# Designing a nanobody against a PqqD family chaperone

The target was a PqqD family peptide modification chaperone from Microbacteriaceae.

Target sequence: MPHTYHLADDVRFTEVNHGGVLLSRRAGQYRQVNASGTRILRLLVDGEPVDGIVEHLQKLYPDVDAAQITRDLHQLLDDLAAEGVLVRV

Starting nanobody, numbered sequentially like the target: QVQLVESGGGLVQAGGSLRLSCTASGRTSSIYAVAWFRQAPGKEREFLATVRWSDGSTYYMDSVKGRFTISRDKGKNTVYLQMDSLKPEDTAVYYCTADLLGSAFYSYWGQGTQVTVSS

Every structure, and every gain, loss or tie in binding, was a computational estimate rather than a measurement.

## R52->Y + Y106->L

In the binder's CDR2, R52 sat near the target's R39, while Y106 in CDR3 packed against target Q32 and N34. The predicted change in binding was a large increase, and both substitutions were carried forward.

Y52 made no lasting contact, L106 hydrogen-bonded to N34 through its backbone, and binder Y32 now packed against R39. Removing the repulsion between two arginines may have helped, although neither substitution was tested alone.

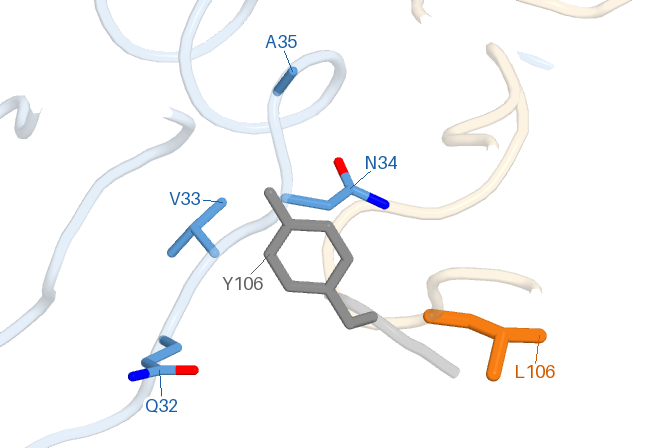
Y106->L beside target Q32, V33, N34 and A35, with the old side chain gray, the new one orange and the target blue. Throughout, dashed lines are the polar contacts of just the one model drawn; some don't hold up in repeat predictions, and the text doesn't count them.

## L100->Y + L101->V

In CDR3, L100 made a backbone hydrogen bond to target S36, and L101 packed against target Y61 and D72. The computed verdict was a heavy loss, so the pair was dropped.

Y100 kept that bond, and V101 added target L57 and L73, but CDR1 lost its links to D72, Y61 and R39. Reshaping CDR3 may have displaced the neighboring loop.

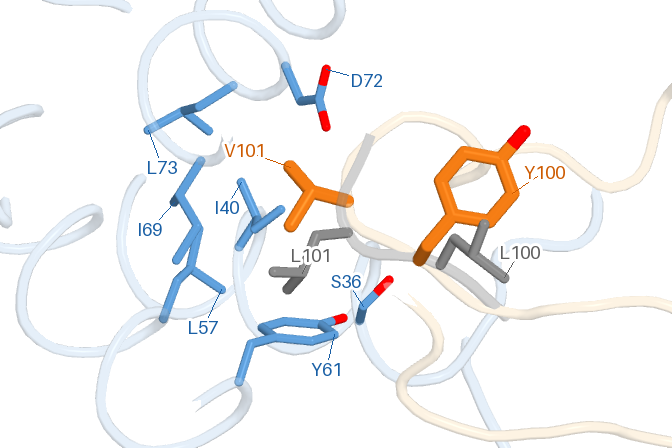
L100->Y + L101->V with target S36, L57, Y61, I69, D72 and L73.

## A33->S + S107->N

Binder A33 grazed target H18 and A35, and binder S107 grazed N34. With these substitutions, the modelled interaction was less favorable, and neither was kept.

Both new residues remained marginal, but binder D99 traded its hydrogen bond to target H18 for bonds to S36. The cost was probably indirect.

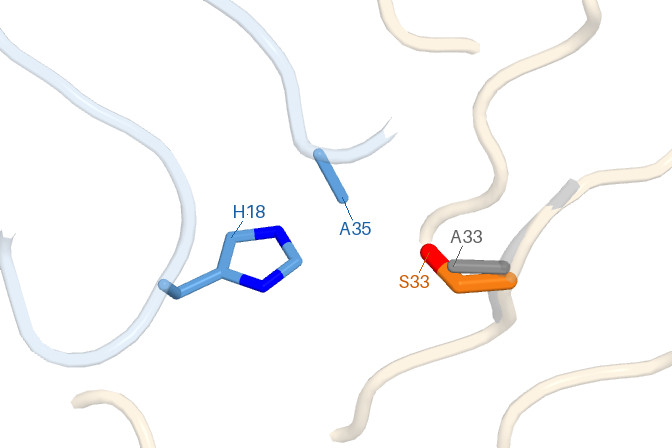
A33->S near target H18 and A35.

## L100->N + S107->L

Binder L100 had its backbone bond to target S36, while S107 only brushed N34. Predicted affinity fell sharply, leaving the best design so far unchanged.

N100 lost the bond, L107 found no stable partner, and CDR1 gave up several contacts. These positions might have mattered more for loop shape than for direct packing.

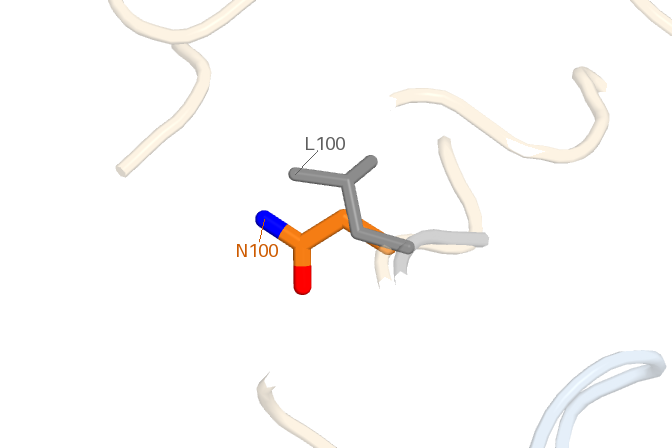
L100->N, with no target residue near enough to be drawn.

## S54->G + D99->Y

Binder S54 rested against target L60 and Y61. Binder D99 hydrogen-bonded to H18 and the A35 backbone, and packed against N34 and A35. Next to the best design so far, this one was predicted to bind far worse and was discarded.

It could not be placed reliably on the target. Tyrosine probably fitted poorly into aspartate's compact polar site, though glycine also removed a packing side chain.

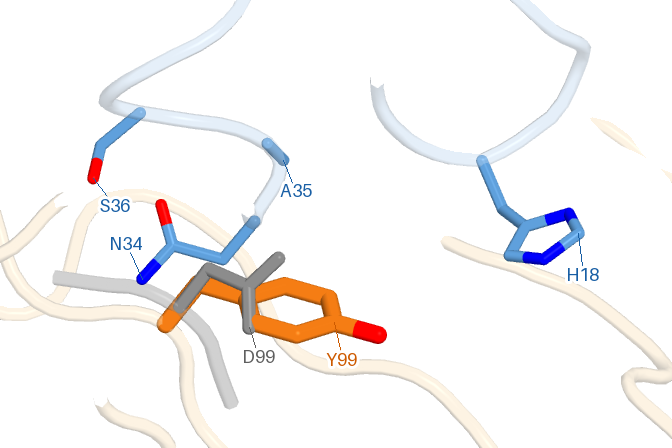
D99->Y among target H18, N34, A35 and S36.

## S30->A + S103->T

In CDR1, S30 hydrogen-bonded to target D72, while S103 in CDR3 bonded to N34 through its backbone. Computed binding decreased, and both serines stayed.

Alanine lacked the hydroxyl needed for the D72 bond. T103 still held N34, but binder F105 lost its packing against target V33 and D79. Either loss could have contributed.

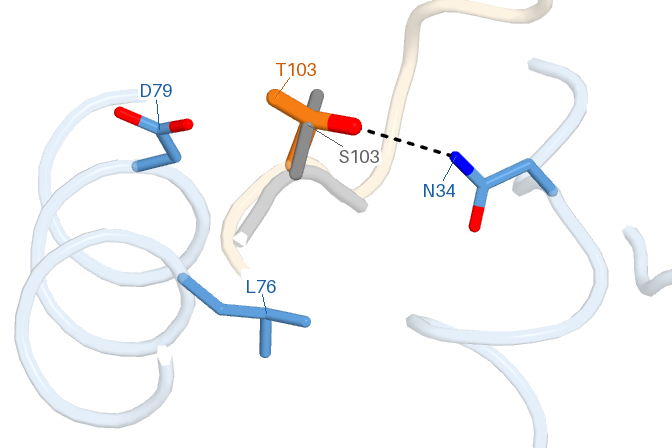
S103->T near target N34, L76 and D79.

## L100->I + L101->T

Binder L100 supplied the backbone bond to target S36, and L101 the packing against Y61 and D72. The prediction came out as a large loss, and both leucines were retained.

No trustworthy binding pose emerged. Two adjacent beta-branched residues may have strained the loop, and threonine offered less hydrophobic surface than leucine.

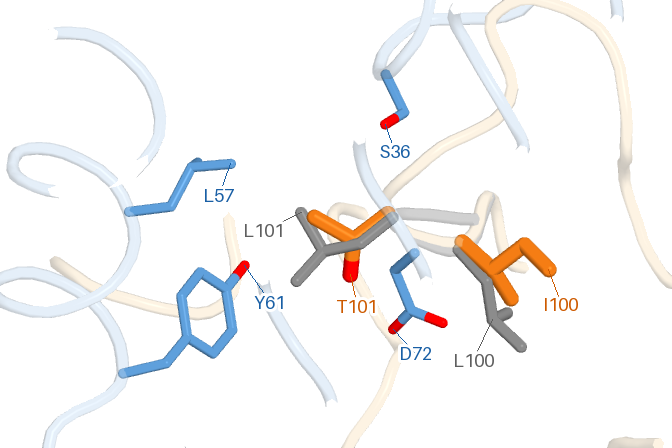
L100->I + L101->T, laid onto the earlier design's pose, with target S36, L57, Y61 and D72.

## D99->T + S103->W

Binder D99 engaged target H18, N34 and A35, and S103 made its backbone bond to N34. Interaction was predicted to be strongly disfavored, so this pair was set aside.

The binder's placement was again uncertain. Threonine removed the carboxylate, while tryptophan plausibly crowded the target helix carrying L76 and D79.

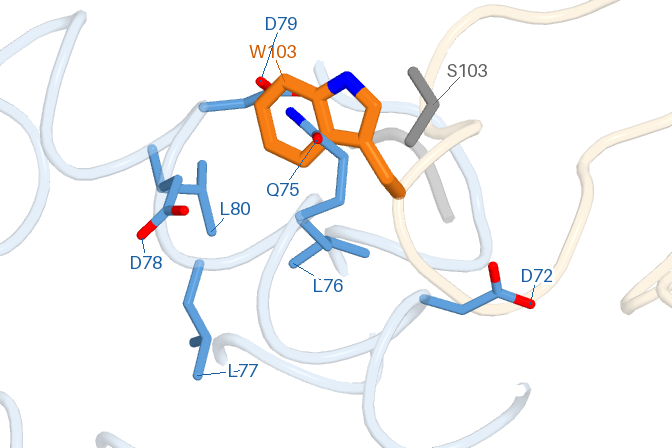
D99->T's partner substitution S103->W, laid onto the earlier design's pose, beside target Q75, L76, D79 and L80.

## L100->P + S107->T

Binder L100 held target S36 by a backbone bond, and S107 lay at the fringe of N34. Modelled affinity rose, making this the best design so far, with both substitutions carried forward.

P100 kept the bond and T107 remained peripheral. Binder L101 exchanged target Y61 for L57, and S103 gained a backbone bond to S36. Proline restricts backbone motion and may have steadied a useful loop shape, but threonine's share was not separated.

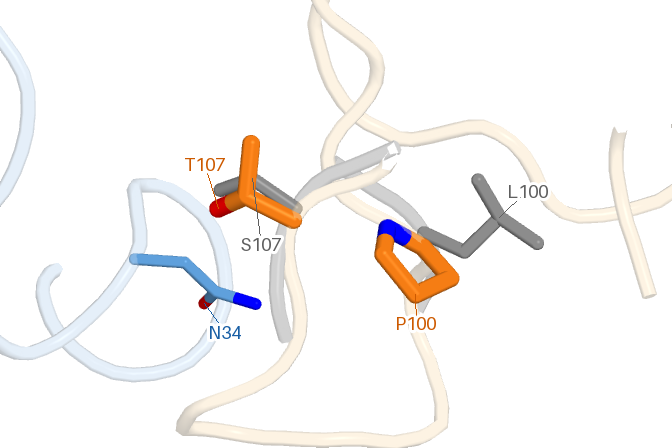
L100->P + S107->T with target N34.

## T50->S + S103->L

In CDR2, T50 packed against and hydrogen-bonded to target H18. Binder S103 now bonded to D79 and, through its backbone, to N34 and S36. This design was expected to bind much less well than the best design so far and was dropped.

S50 and L103 made only glancing contacts, and binder A104 lost target L80. Leucine could not replace serine's hydroxyl beside D79, and threonine's methyl may have supported the fit against H18.

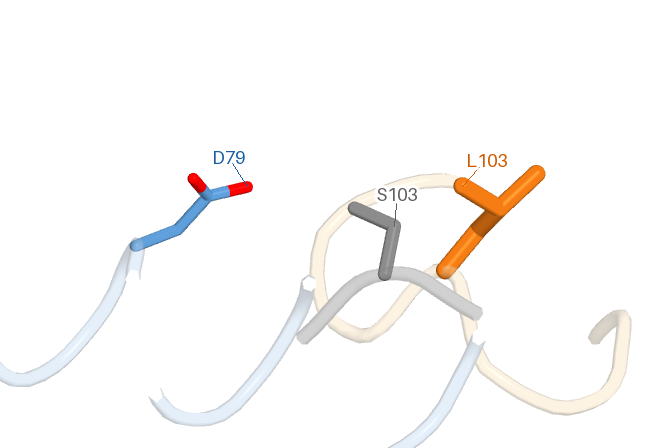
S103->L beside target D79.

## Y32->R + S54->R

Binder Y32 packed against target A35, S36 and R39, and S54 against L60 and Y61. The estimated change in binding was a steep decrease, and neither arginine was kept.

No dependable pose was found. Arginine at 32 may have brought back repulsion with R39, while at 54 it put a long, charged side chain by a largely hydrophobic patch.

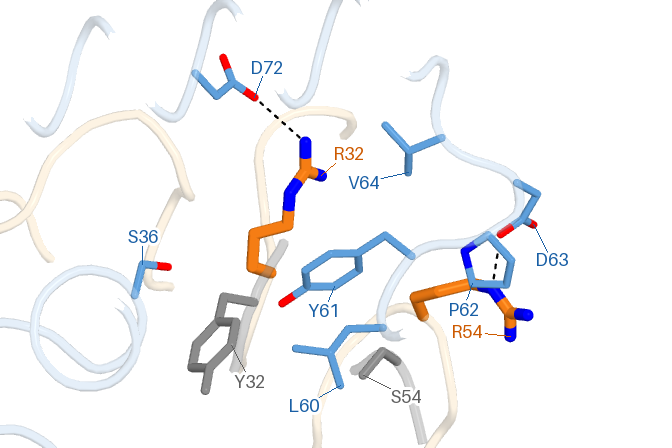
Y32->R + S54->R with target S36, L60, Y61, D63 and D72.

## Y59->I + L106->A

Binder Y59 packed against and hydrogen-bonded to target N17, while L106 made a backbone bond to N34. The computed verdict was roughly neutral, and the best design so far stood.

I59 only skimmed N17, whereas A106 preserved the backbone bond. Unless opposing effects cancelled, neither original side chain appeared essential.

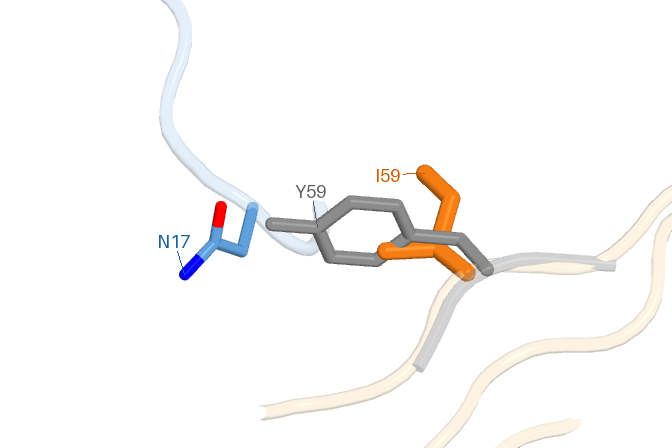
Y59->I next to target N17.

## I31->M + L101->I

Binder I31 made a backbone bond to target Y61, and L101 packed against L57, I69 and D72. The modelled interaction became less favorable, so neither substitution was adopted.

M31 lost its bond. I101 touched L57 and Y61 but no longer I69 or D72, and binder A104 lost L80. Leucine's shape may have suited this site better than its isomer's.

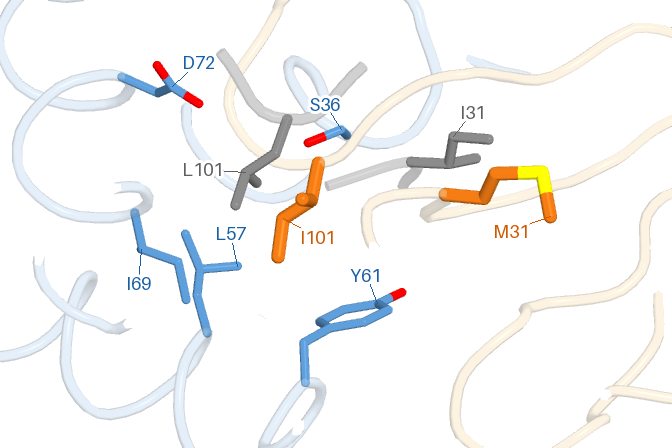
I31->M + L101->I with target S36, L57, Y61, I69 and D72.

## P100->L + T107->N

Binder P100 made the backbone bond to target S36, and T107 lightly touched N34. Predicted affinity dropped substantially, and the pair was discarded.

L100 lost the bond, N107 stayed peripheral, and binder D99 switched from target H18 to S36. The same switch had accompanied N107 earlier, so asparagine may have contributed alongside the loss of proline.

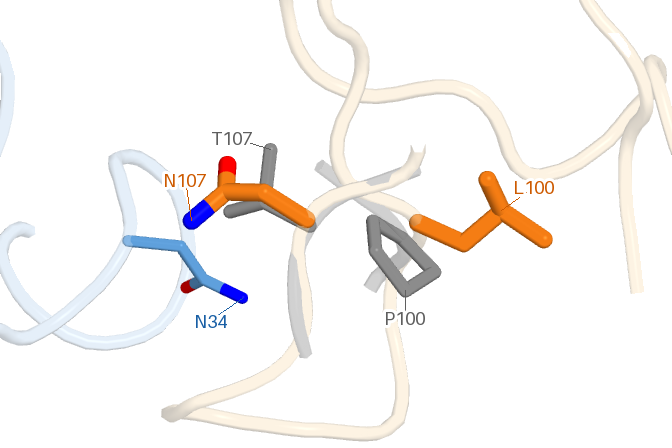
P100->L + T107->N with target N34.

## Y32->I + P100->S

Binder Y32 lay against target A35, S36 and R39, and P100 bonded to S36 through its backbone. Compared with the best design so far, predicted binding was far weaker, and both original residues stayed.

The complex could not be modelled with confidence. Losing the broad aromatic ring, loosening CDR3, or both could have been responsible.

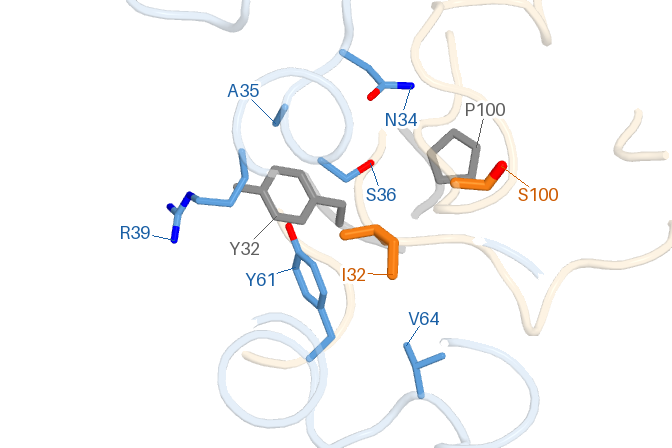
Y32->I + P100->S with target N34, A35, S36, R39 and Y61.

## Y59->F + L101->P

Binder Y59 hydrogen-bonded to and packed against target N17, while L101 contacted L57, I69 and D72. Computed binding showed a large decrease, and the pair was not kept.

F59 retained only the packing, and P101 touched only target Y61. Since losing the N17 bond had been tolerated before, proline's short reach and constrained backbone were the likelier cause.

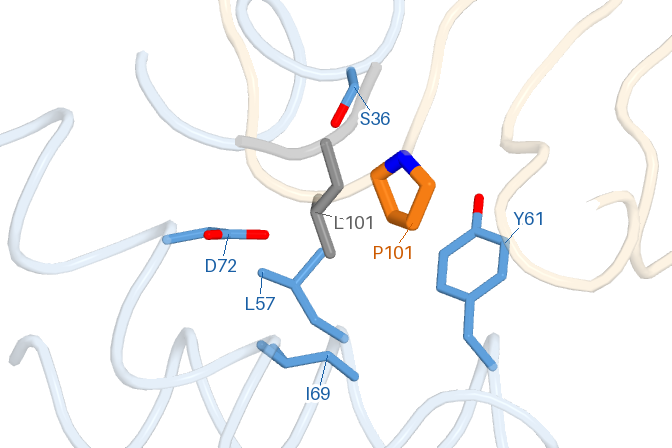
L101->P among target S36, L57, Y61, I69 and D72.

## What the predictions favor

The best design overall carried R52->Y + L100->P + Y106->L + S107->T. It had a confidently modelled interface and was predicted to bind far better than the start.

Final sequence: QVQLVESGGGLVQAGGSLRLSCTASGRTSSIYAVAWFRQAPGKEREFLATVYWSDGSTYYMDSVKGRFTISRDKGKNTVYLQMDSLKPEDTAVYYCTADPLGSAFLTYWGQGTQVTVSS

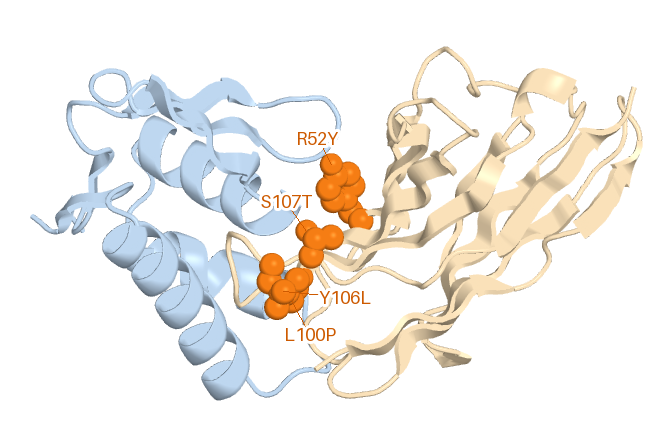
The final complex, with the target pale blue, the binder pale orange and the substituted side chains as orange spheres.

Because substitutions came in pairs, preferences at single positions remained inferences. The predictions favored a CDR3 whose backbone, at 100, 103, 104 and 106, hydrogen-bonded to target N34 and S36, with proline at 100 and threonine at 107. They favored aspartate at 99 by target H18 and A35, leucine at 101 against L57 and I69, and a small serine at 103 facing D79. Binder A104 and F105, never varied, supplied hydrophobic packing around target L80.

Outside CDR3, the favored binder had R27 and S30 as polar partners for target D72, aromatic Y32 against R39, T50 against H18, S54 by L60 and Y61, and an uncharged residue at 52. The side chains at 59 and 106 looked more forgiving. The predictions argued against positive charge near target R39, bulk at binder 103, and replacing D99 or L101.